Biochemist: The target is a lactadherin-like protein from Dendronephthya gigantea, possibly just one domain of it: MVNTIPCKAGEKTLGVEDNKKVKDSQLTSSSYWKTSHSAAYGRVFNHSGKWGRGWRAGIDNKNQWIQVDLGEKEVVSGIATQRGRYYQNHDHACLVKTYSVEHSLNGTTFESYKDGGVDKIFDGNSDYKTIVKNVLFPPITARYIRIHPVSWHVNICMRIELYGCY

The starting binder is a nanobody, numbered sequentially along its chain: DVQLVESGGGLVQPGGSLRLSCAASGDIYLPVRMGWYRQAPGKQRELVATISYFGLTNYADSVKGRFTISRDNAKNTVYLQMNSLRPEDTAVYYCNALMLDDYDDLLDYWGQGTLVTVSS

Backbone model:
Amino acid sequence: MVNTIPCKAGEKTLGVEDNKKVKDSQLTSSSYWKTSHSAAYGRVFNHSGKWGRGWRAGIDNKNQWIQVDLGEKEVVSGIATQRGRYYQNHDHACLVKTYSVEHSLNGTTFESYKDGGVDKIFDGNSDYKTIVKNVLFPPITARYIRIHPVSWHVNICMRIELYGCY
Amino acid sequence: DVQLVESGGGLVQPGGSLRLSCAASGDIYLPVRMGWYRQAPGKQRELVATISYFGLTNYADSVKGRFTISRDNAKNTVYLQMNSLRPEDTAVYYCNALMLDDYDDLLDYWGQGTLVTVSS
Repeated sequence: MVNTIPCKAGEKTLGVEDNKKVKDSQLTSSSYWKTSHSAAYGRVFNHSGKWGRGWRAGIDNKNQWIQVDLGEKEVVSGIATQRGRYYQNHDHACLVKTYSVEHSLNGTTFESYKDGGVDKIFDGNSDYKTIVKNVLFPPITARYIRIHPVSWHVNICMRIELYGCY
Repeated sequence: DVQLVESGGGLVQPGGSLRLSCAASGDIYLPVRMGWYRQAPGKQRELVATISYFGLTNYADSVKGRFTISRDNAKNTVYLQMNSLRPEDTAVYYCNALMLDDYDDLLDYWGQGTLVTVSS
């Protein structure tokens, strides 16, 4: 049996979608391809990229990450991911297939989210229309969340949302 | 080719309550955000409330604490519960939906509006 809600008092979005709630300056990354693919474009439903959609890493390897500074300590219960677009046409899809998660209270000391003593690898996106939600069970208390792509299609690119508890 | 149909408007006394509904139909892919705007006679259309696909809400200051927006994603329907209504809430209320299409483009749709009158 799989628990559908990790939160006792209910689940909420943490508002990465809305730059009035999570400002562009609160999204950073290890690298980005061009300014129009910086971390600030890495929010679900972001449509404002000049050529593409979402954050796109500057180089496609396993050392890349996108980070959300939530501004304060939050209980983080889930992650949703959406594919990106590496160029002008809708079928220029890029996406993160699998990823791991790091978290931090202070922004300098990060801990991996683990399952059975090893880094948990989450299944992300596998097509260009499905938004995939993964549950963090147990949820974690963090201010900073890093998503580390492990495998991808075409390029490392993504748009994200985070869930928390009331 | 998406259509939005509002319902639930009417005449109500000050302090009363109404619940508006807006159902989306047609070639719906992903309603990223749905919401309500209103326009009183002689005034510009103004935001009342929005709710995203993920449930993130935003309210105009003038309605905070009195109005509650909710959505049923399975029915592609958004609701506005309006409590403690005041004469200044009198307006035509319009449903709005921002839809993501198969081409990853965002398209705006508007309903025809439903009249809310708050009067003794």

What is the site like?

Structural biologist: It is mostly loops, with some strand residues. The target presents hydrophobic V44, F45 and I131, acidic E17 and D18, and basic R53, R83, R85 and R159. Every structure and binding outcome here is a prediction, and nothing is measured. Each step is compared with the reference, the best design so far, and substitutions are always in the binder.

Biochemist: What does N58Y do in CDR2?

Structural biologist: The predicted effect is positive. The asparagine only grazes the target's D18 and K21, whereas tyrosine forms a hydrogen bond with D18, probably thanks to its longer reach. This design becomes the reference.

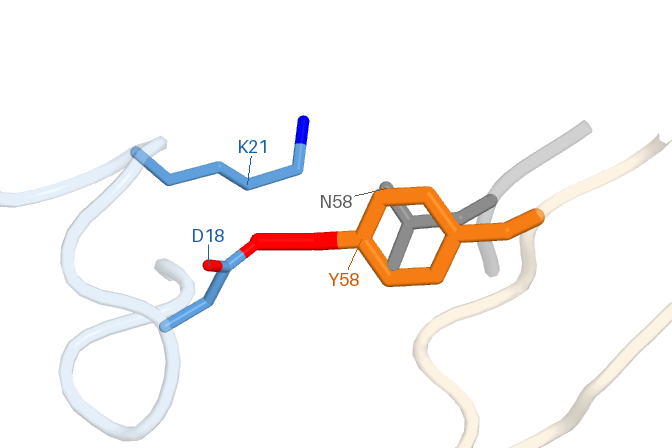
N58Y near the target's D18 and K21, with the old side chain gray, the new one orange and target residues blue. These views use one predicted model apiece and draw its polar contacts as dashes; the description keeps to bonds found in a majority of the models.

Biochemist: And Y53V, in the same loop?

Structural biologist: It underperforms in silico, so Y53 stays. Both side chains touch the target's F45, but with valine the binder's L30 loses F45, and its L56 and Y58 lose D18. A large ring here may help hold the surrounding loops in place.

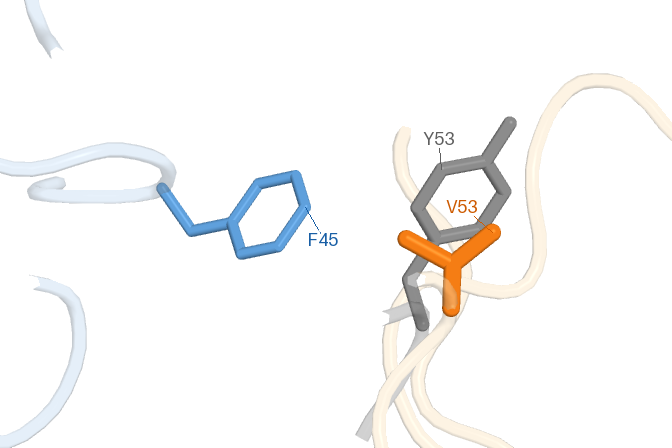
Y53V with the target's F45.

Biochemist: What about D104Y together with L106T, in CDR3?

Structural biologist: The pair is computed to be strongly unfavorable and is dropped. In the reference, D104 lies against the target's R83 and forms a salt bridge with R159, while L106 rests on the target's H47. The variant has no reliable placement on the target. Losing the charge is a plausible cause, but this step cannot separate the two substitutions.

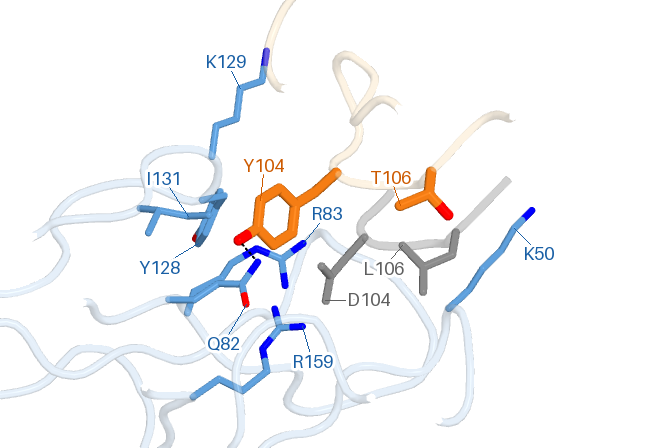
D104Y and L106T, with target residues including Q82, R83 and R159.

Biochemist: How do Y29E and V32A fare in CDR1?

Structural biologist: Their predicted effect is neutral, and the reference stands. Y29 leans on the target's K129 and hydrogen bonds to the backbone of Y128 and K129, while glutamate only brushes K129. Alanine at 32 still reaches the target's F45, though the binder's L56 loses its contact with E17. The lost interactions seem dispensable in this combination.

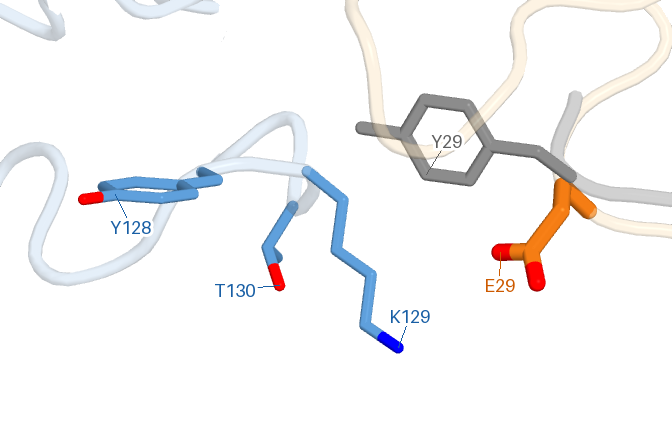
Y29E with the target's Y128, K129 and T130.

Biochemist: What happens with D104W?

Structural biologist: It underperforms badly in silico and is discarded. The aspartate's contacts with the target's R83 and R159 give way to a complex that cannot be modelled with confidence. Tryptophan is both uncharged and bulky, and either property could be responsible.

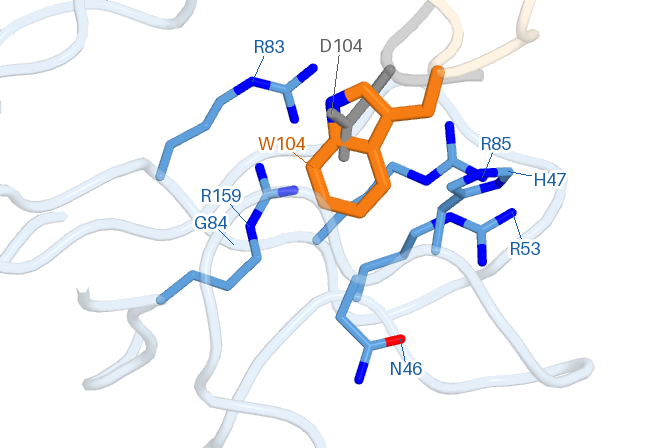
D104W, with target residues including R53, R83, R85 and R159.

Biochemist: And the much smaller D104S?

Structural biologist: The predicted effect is again strongly negative, with no dependable binding geometry. Serine is small and polar, so bulk alone cannot explain the trouble at this position. The likelier cause is the missing carboxylate, which pairs with the target's R159. D104 stays.

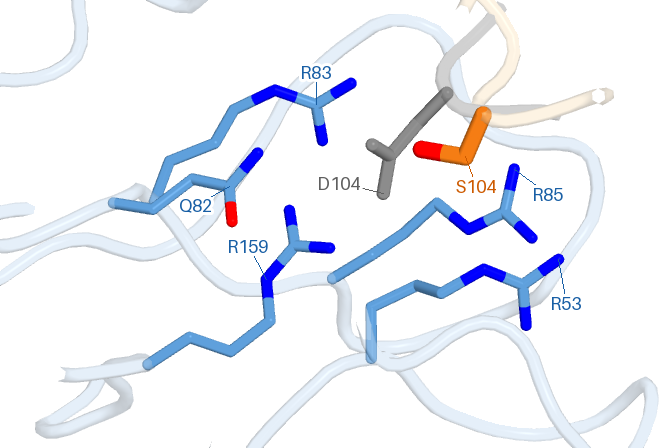
D104S, with target residues including R53, R83 and R159.

Biochemist: Back in CDR2, what does F54L do?

Structural biologist: It outperforms in silico and becomes the reference. Phenylalanine touches the target's V44, F45, A80, I131, E161 and Y163, and leucine keeps V44, F45 and E161. Elsewhere, the binder's R33 gains a salt bridge with E17, its Y53 reaches I131, and its Y29 trades a hydrogen bond to the K129 backbone for one to R83. Its L56 loses D18, and D104 no longer rests against R83. The smaller side chain may let the whole binder settle more comfortably.

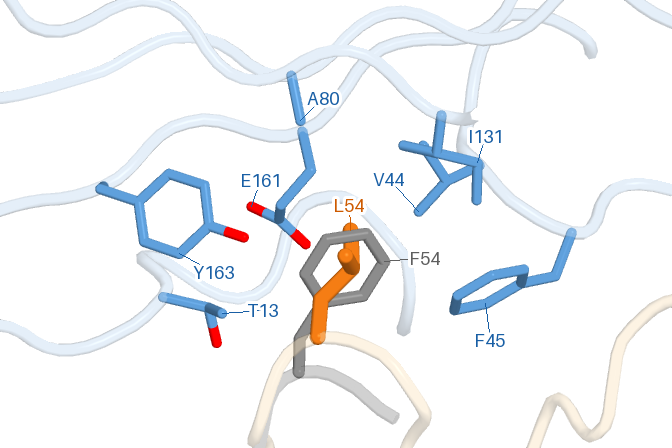
F54L, with target residues including V44, F45, E161 and Y163.

Biochemist: How does D104M do on that background?

Structural biologist: It is computed to be highly unfavorable and is not kept. In this reference, D104 touches the target's R53 and forms salt bridges with R83, R85 and R159. Methionine lies against R53 and R85 but cannot pair with their charges. The binder also loses its R33 salt bridge, its Y29 bond to R83 and its L100 contact with F45. Every replacement tried removes the negative charge, which is probably what this arginine cluster needs.

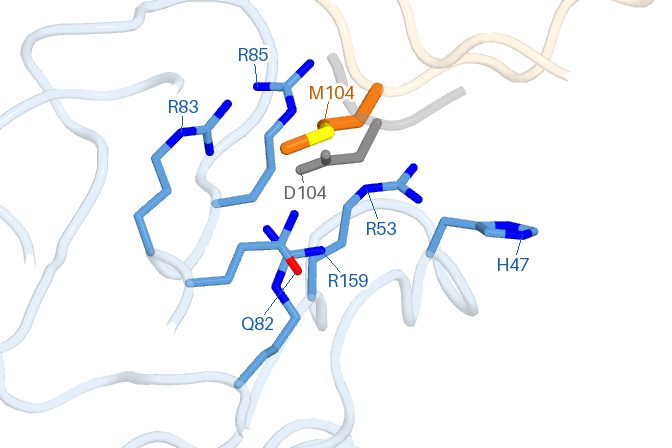
D104M, with target residues including R53, R83, R85 and R159.

Biochemist: What about Y103K next door?

Structural biologist: In silico it performs about like the reference, which is retained. Tyrosine lies along the target's N89 and H90 and hydrogen bonds to H90. Lysine still touches H90, and there is a backbone hydrogen bond with the target's R85. The ring appears replaceable, even by a positive side chain.

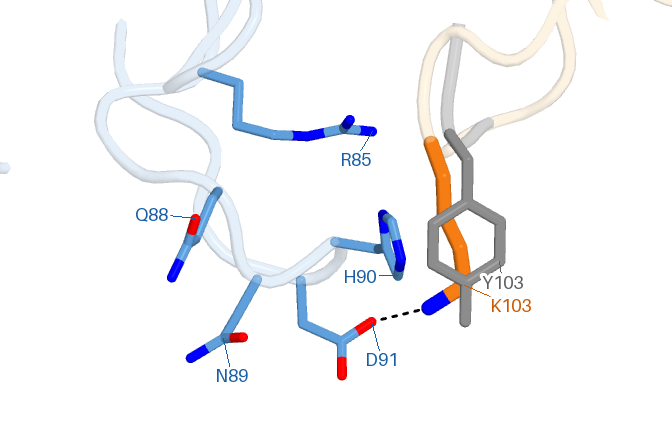
Y103K, with target residues including R85, N89 and H90.

Biochemist: And S52A, in CDR2?

Structural biologist: The predicted effect is negative, so serine stays. S52 hydrogen bonds to the target's E17, whereas alanine has no hydroxyl and hardly meets it. The binder's L56 loses E17 too, suggesting that this small polar link helps seat the loop.

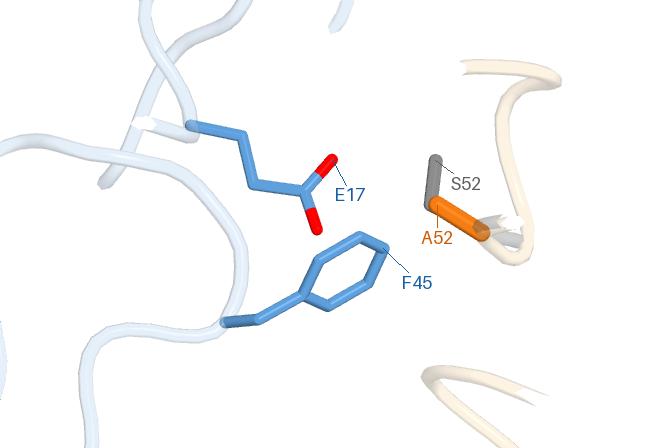
S52A with the target's E17 and F45.

Biochemist: What does Y53F do?

Structural biologist: It is computed to be neutral and is not adopted. Both rings rest against the target's F45 and I131. Taken with the valine result, this suggests that the large aromatic surface matters and the hydroxyl adds little.

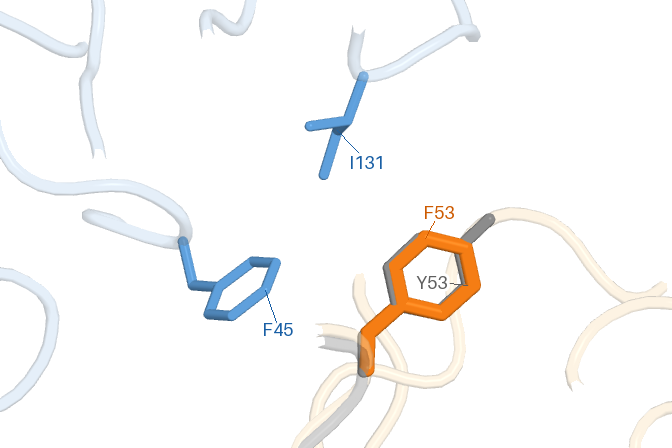
Y53F with the target's F45 and I131.

Biochemist: What if L30I is combined with L54F?

Structural biologist: The combination underperforms in silico and is set aside. Isoleucine at 30 touches the target's F45 and I131, as leucine does. Phenylalanine at 54 spreads onto T13, A80, I131 and Y163, and the binder's L56 and D104 add contacts. However, its R33 salt bridge, its Y29 bond to R83 and its L100 contact with H47 disappear. That resembles a reversal of F54L, though either substitution could contribute.

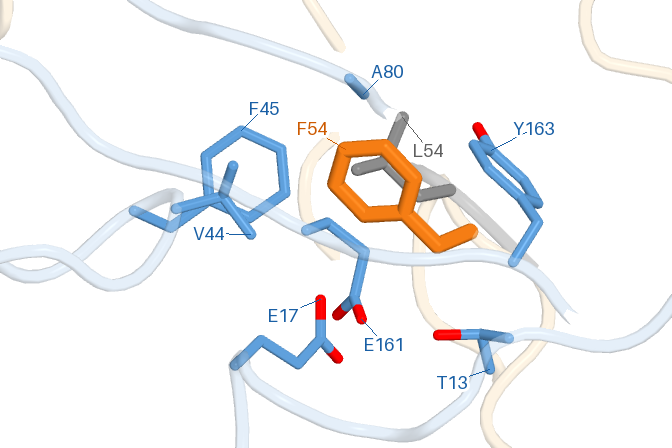
L54F, with target residues including T13, V44, F45 and Y163.

Biochemist: How does L56F fare in CDR2?

Structural biologist: It is computed to be unfavorable, and leucine remains. L56 lies against the target's E17 and K21, and the ring extends that to G15 and D18. The binder's D102 gains H90, but its Y29 loses hydrogen bonds to R83 and the Y128 backbone, and D104 loses its salt bridge with R85. The extra bulk may shift the binder at the expense of distant polar contacts.

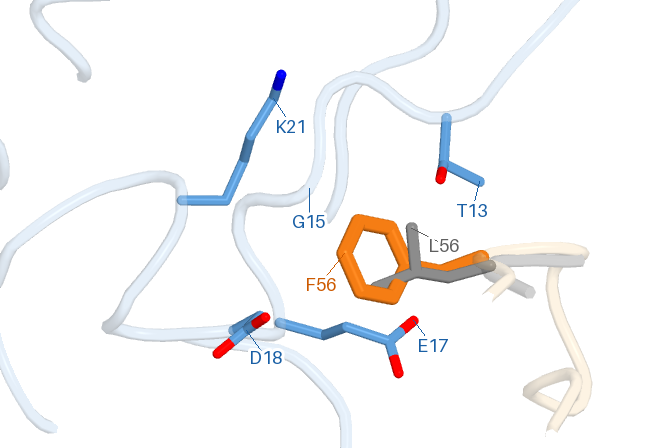
L56F, with target residues including G15, E17, D18 and K21.

Biochemist: And L54F with Y58D?

Structural biologist: The predicted effect is strongly negative, and both are dropped. Phenylalanine again touches more of the target, including T13, A80 and Y163. Position 58 exchanges its hydrogen bond to the target's D18 for a salt bridge with K20. The binder's D104 gains bonds to H47 and R53, but its Y29 loses those to R83 and Y128, and its Y53 leaves I131. An aspartate near D18 could be repelled, although the blame cannot be divided here.

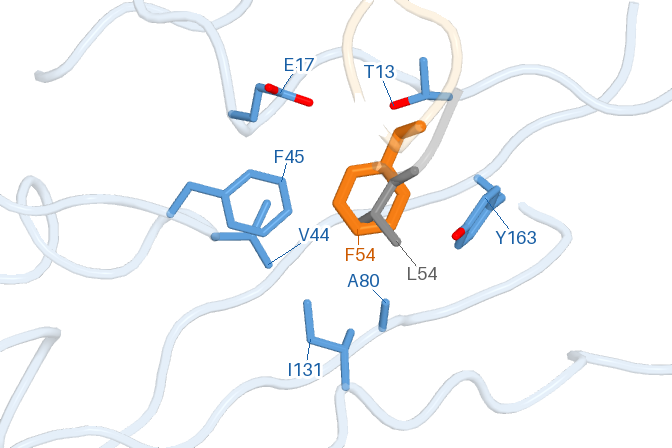
L54F, with target residues including V44, F45, A80 and I131.

Biochemist: What comes of T57I in CDR2 with L100M in CDR3?

Structural biologist: Together they outperform in silico, giving a new reference. Neither residue at 57 makes a lasting contact with the target. Leucine at 100 touches the target's F45 and H47, and methionine only F45. The binder's L54 gains a backbone hydrogen bond with Y163, while its Y29 loses the bond to R83. These contacts do not clearly explain the gain, and neither substitution can be credited alone.

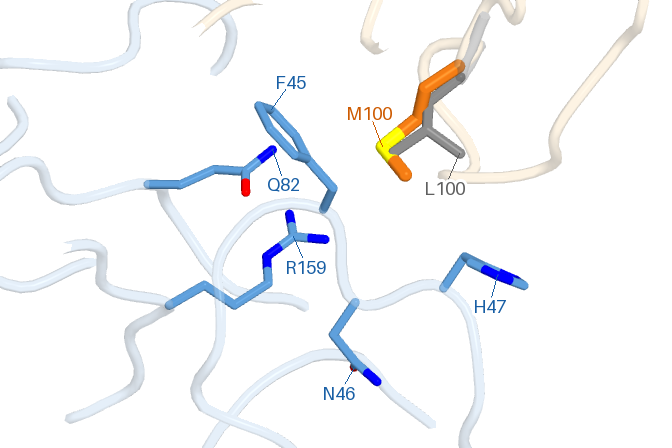
L100M, with target residues including F45, N46 and H47.

Biochemist: What about D102G, also in CDR3?

Structural biologist: The predicted effect is negligible, so the reference is unchanged. D102 makes backbone hydrogen bonds with the target's R83 and R85, and glycine keeps the one with R83. Unlike D104, this aspartate forms no salt bridge, which may be why its charge can go.

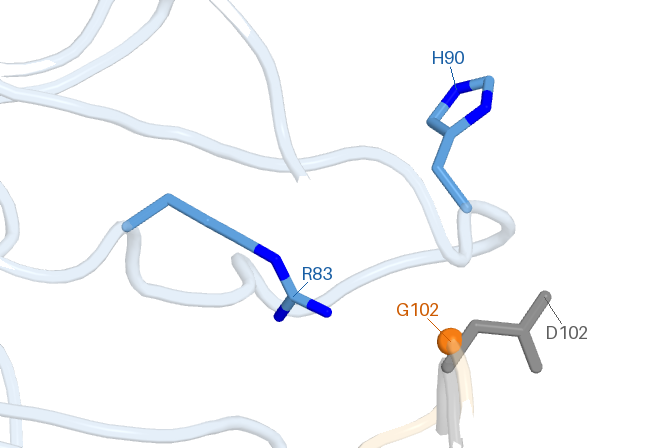
D102G with the target's R83 and H90.

Biochemist: And Y29F in CDR1 with L107Y in CDR3?

Structural biologist: The pair comes out about level in silico and is not carried forward. Either ring at 29 rests on the target's K129, and neither residue at 107 engages the target consistently. The swaps seem to leave the interface much as it is.

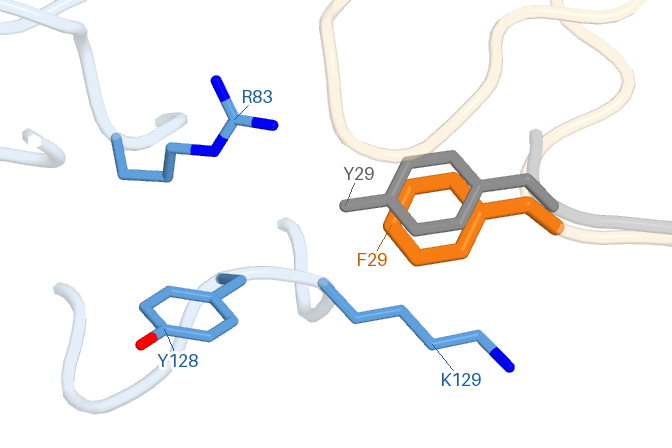
Y29F with the target's R83, Y128 and K129.

Biochemist: What does L30I do by itself?

Structural biologist: It is computed to be unfavorable, so leucine stays. Both isomers touch the target's F45 and I131, so the contacts do not explain the difference. Branching closer to the backbone may fit this spot less well.

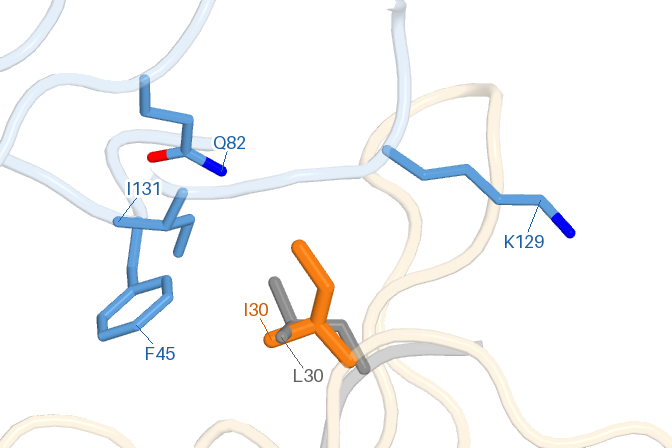
L30I, with target residues including F45 and I131.

Biochemist: Which design is best overall?

Structural biologist: The one carrying N58Y, F54L, T57I and L100M. It far outperforms the start in silico, and its interface is predicted with confidence. Its sequence is: DVQLVESGGGLVQPGGSLRLSCAASGDIYLPVRMGWYRQAPGKQRELVATISYLGLIYYADSVKGRFTISRDNAKNTVYLQMNSLRPEDTAVYYCNALMMDDYDDLLDYWGQGTLVTVSS

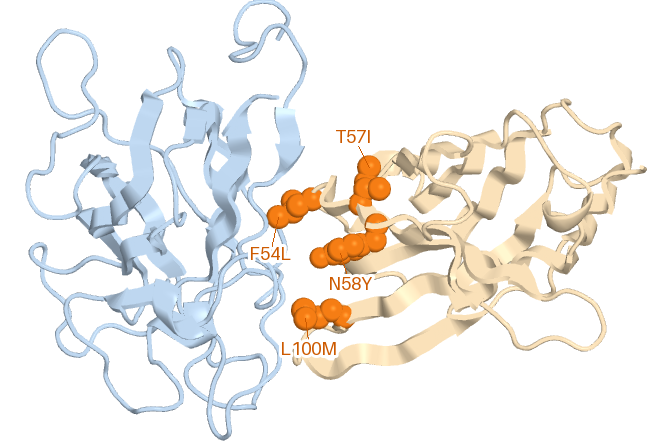
The whole final complex, with the target pale blue, the binder pale orange and the side chains that differ from the start as orange spheres.

Biochemist: So what does this target want from a binder?

Structural biologist: Above all, the predictions favor aspartate at binder position 104, facing the target's R83, R85 and R159. They also favor hydrophobic cover for the patch around the target's F45 and I131: leucine at 30, an aromatic ring at 53 and leucine at 54, with V32 and M100 alongside. The target's E17 is met by the binder's S52 hydroxyl, R33 charge and L56 side chain. Tyrosine is favored over asparagine at 58, although its bond to D18 is not a steady feature of the final model, and I57 and M100 are supported only as a pair. Binder positions 29, 32, 102, 103 and 107 tolerate the substitutions tried.

The predictions argue against an uncharged residue at 104, alanine at 52, valine at 53, isoleucine at 30 and phenylalanine at 54 or 56. At those last two positions, the ring touches more of the target than leucine does, yet its predicted binding is weaker.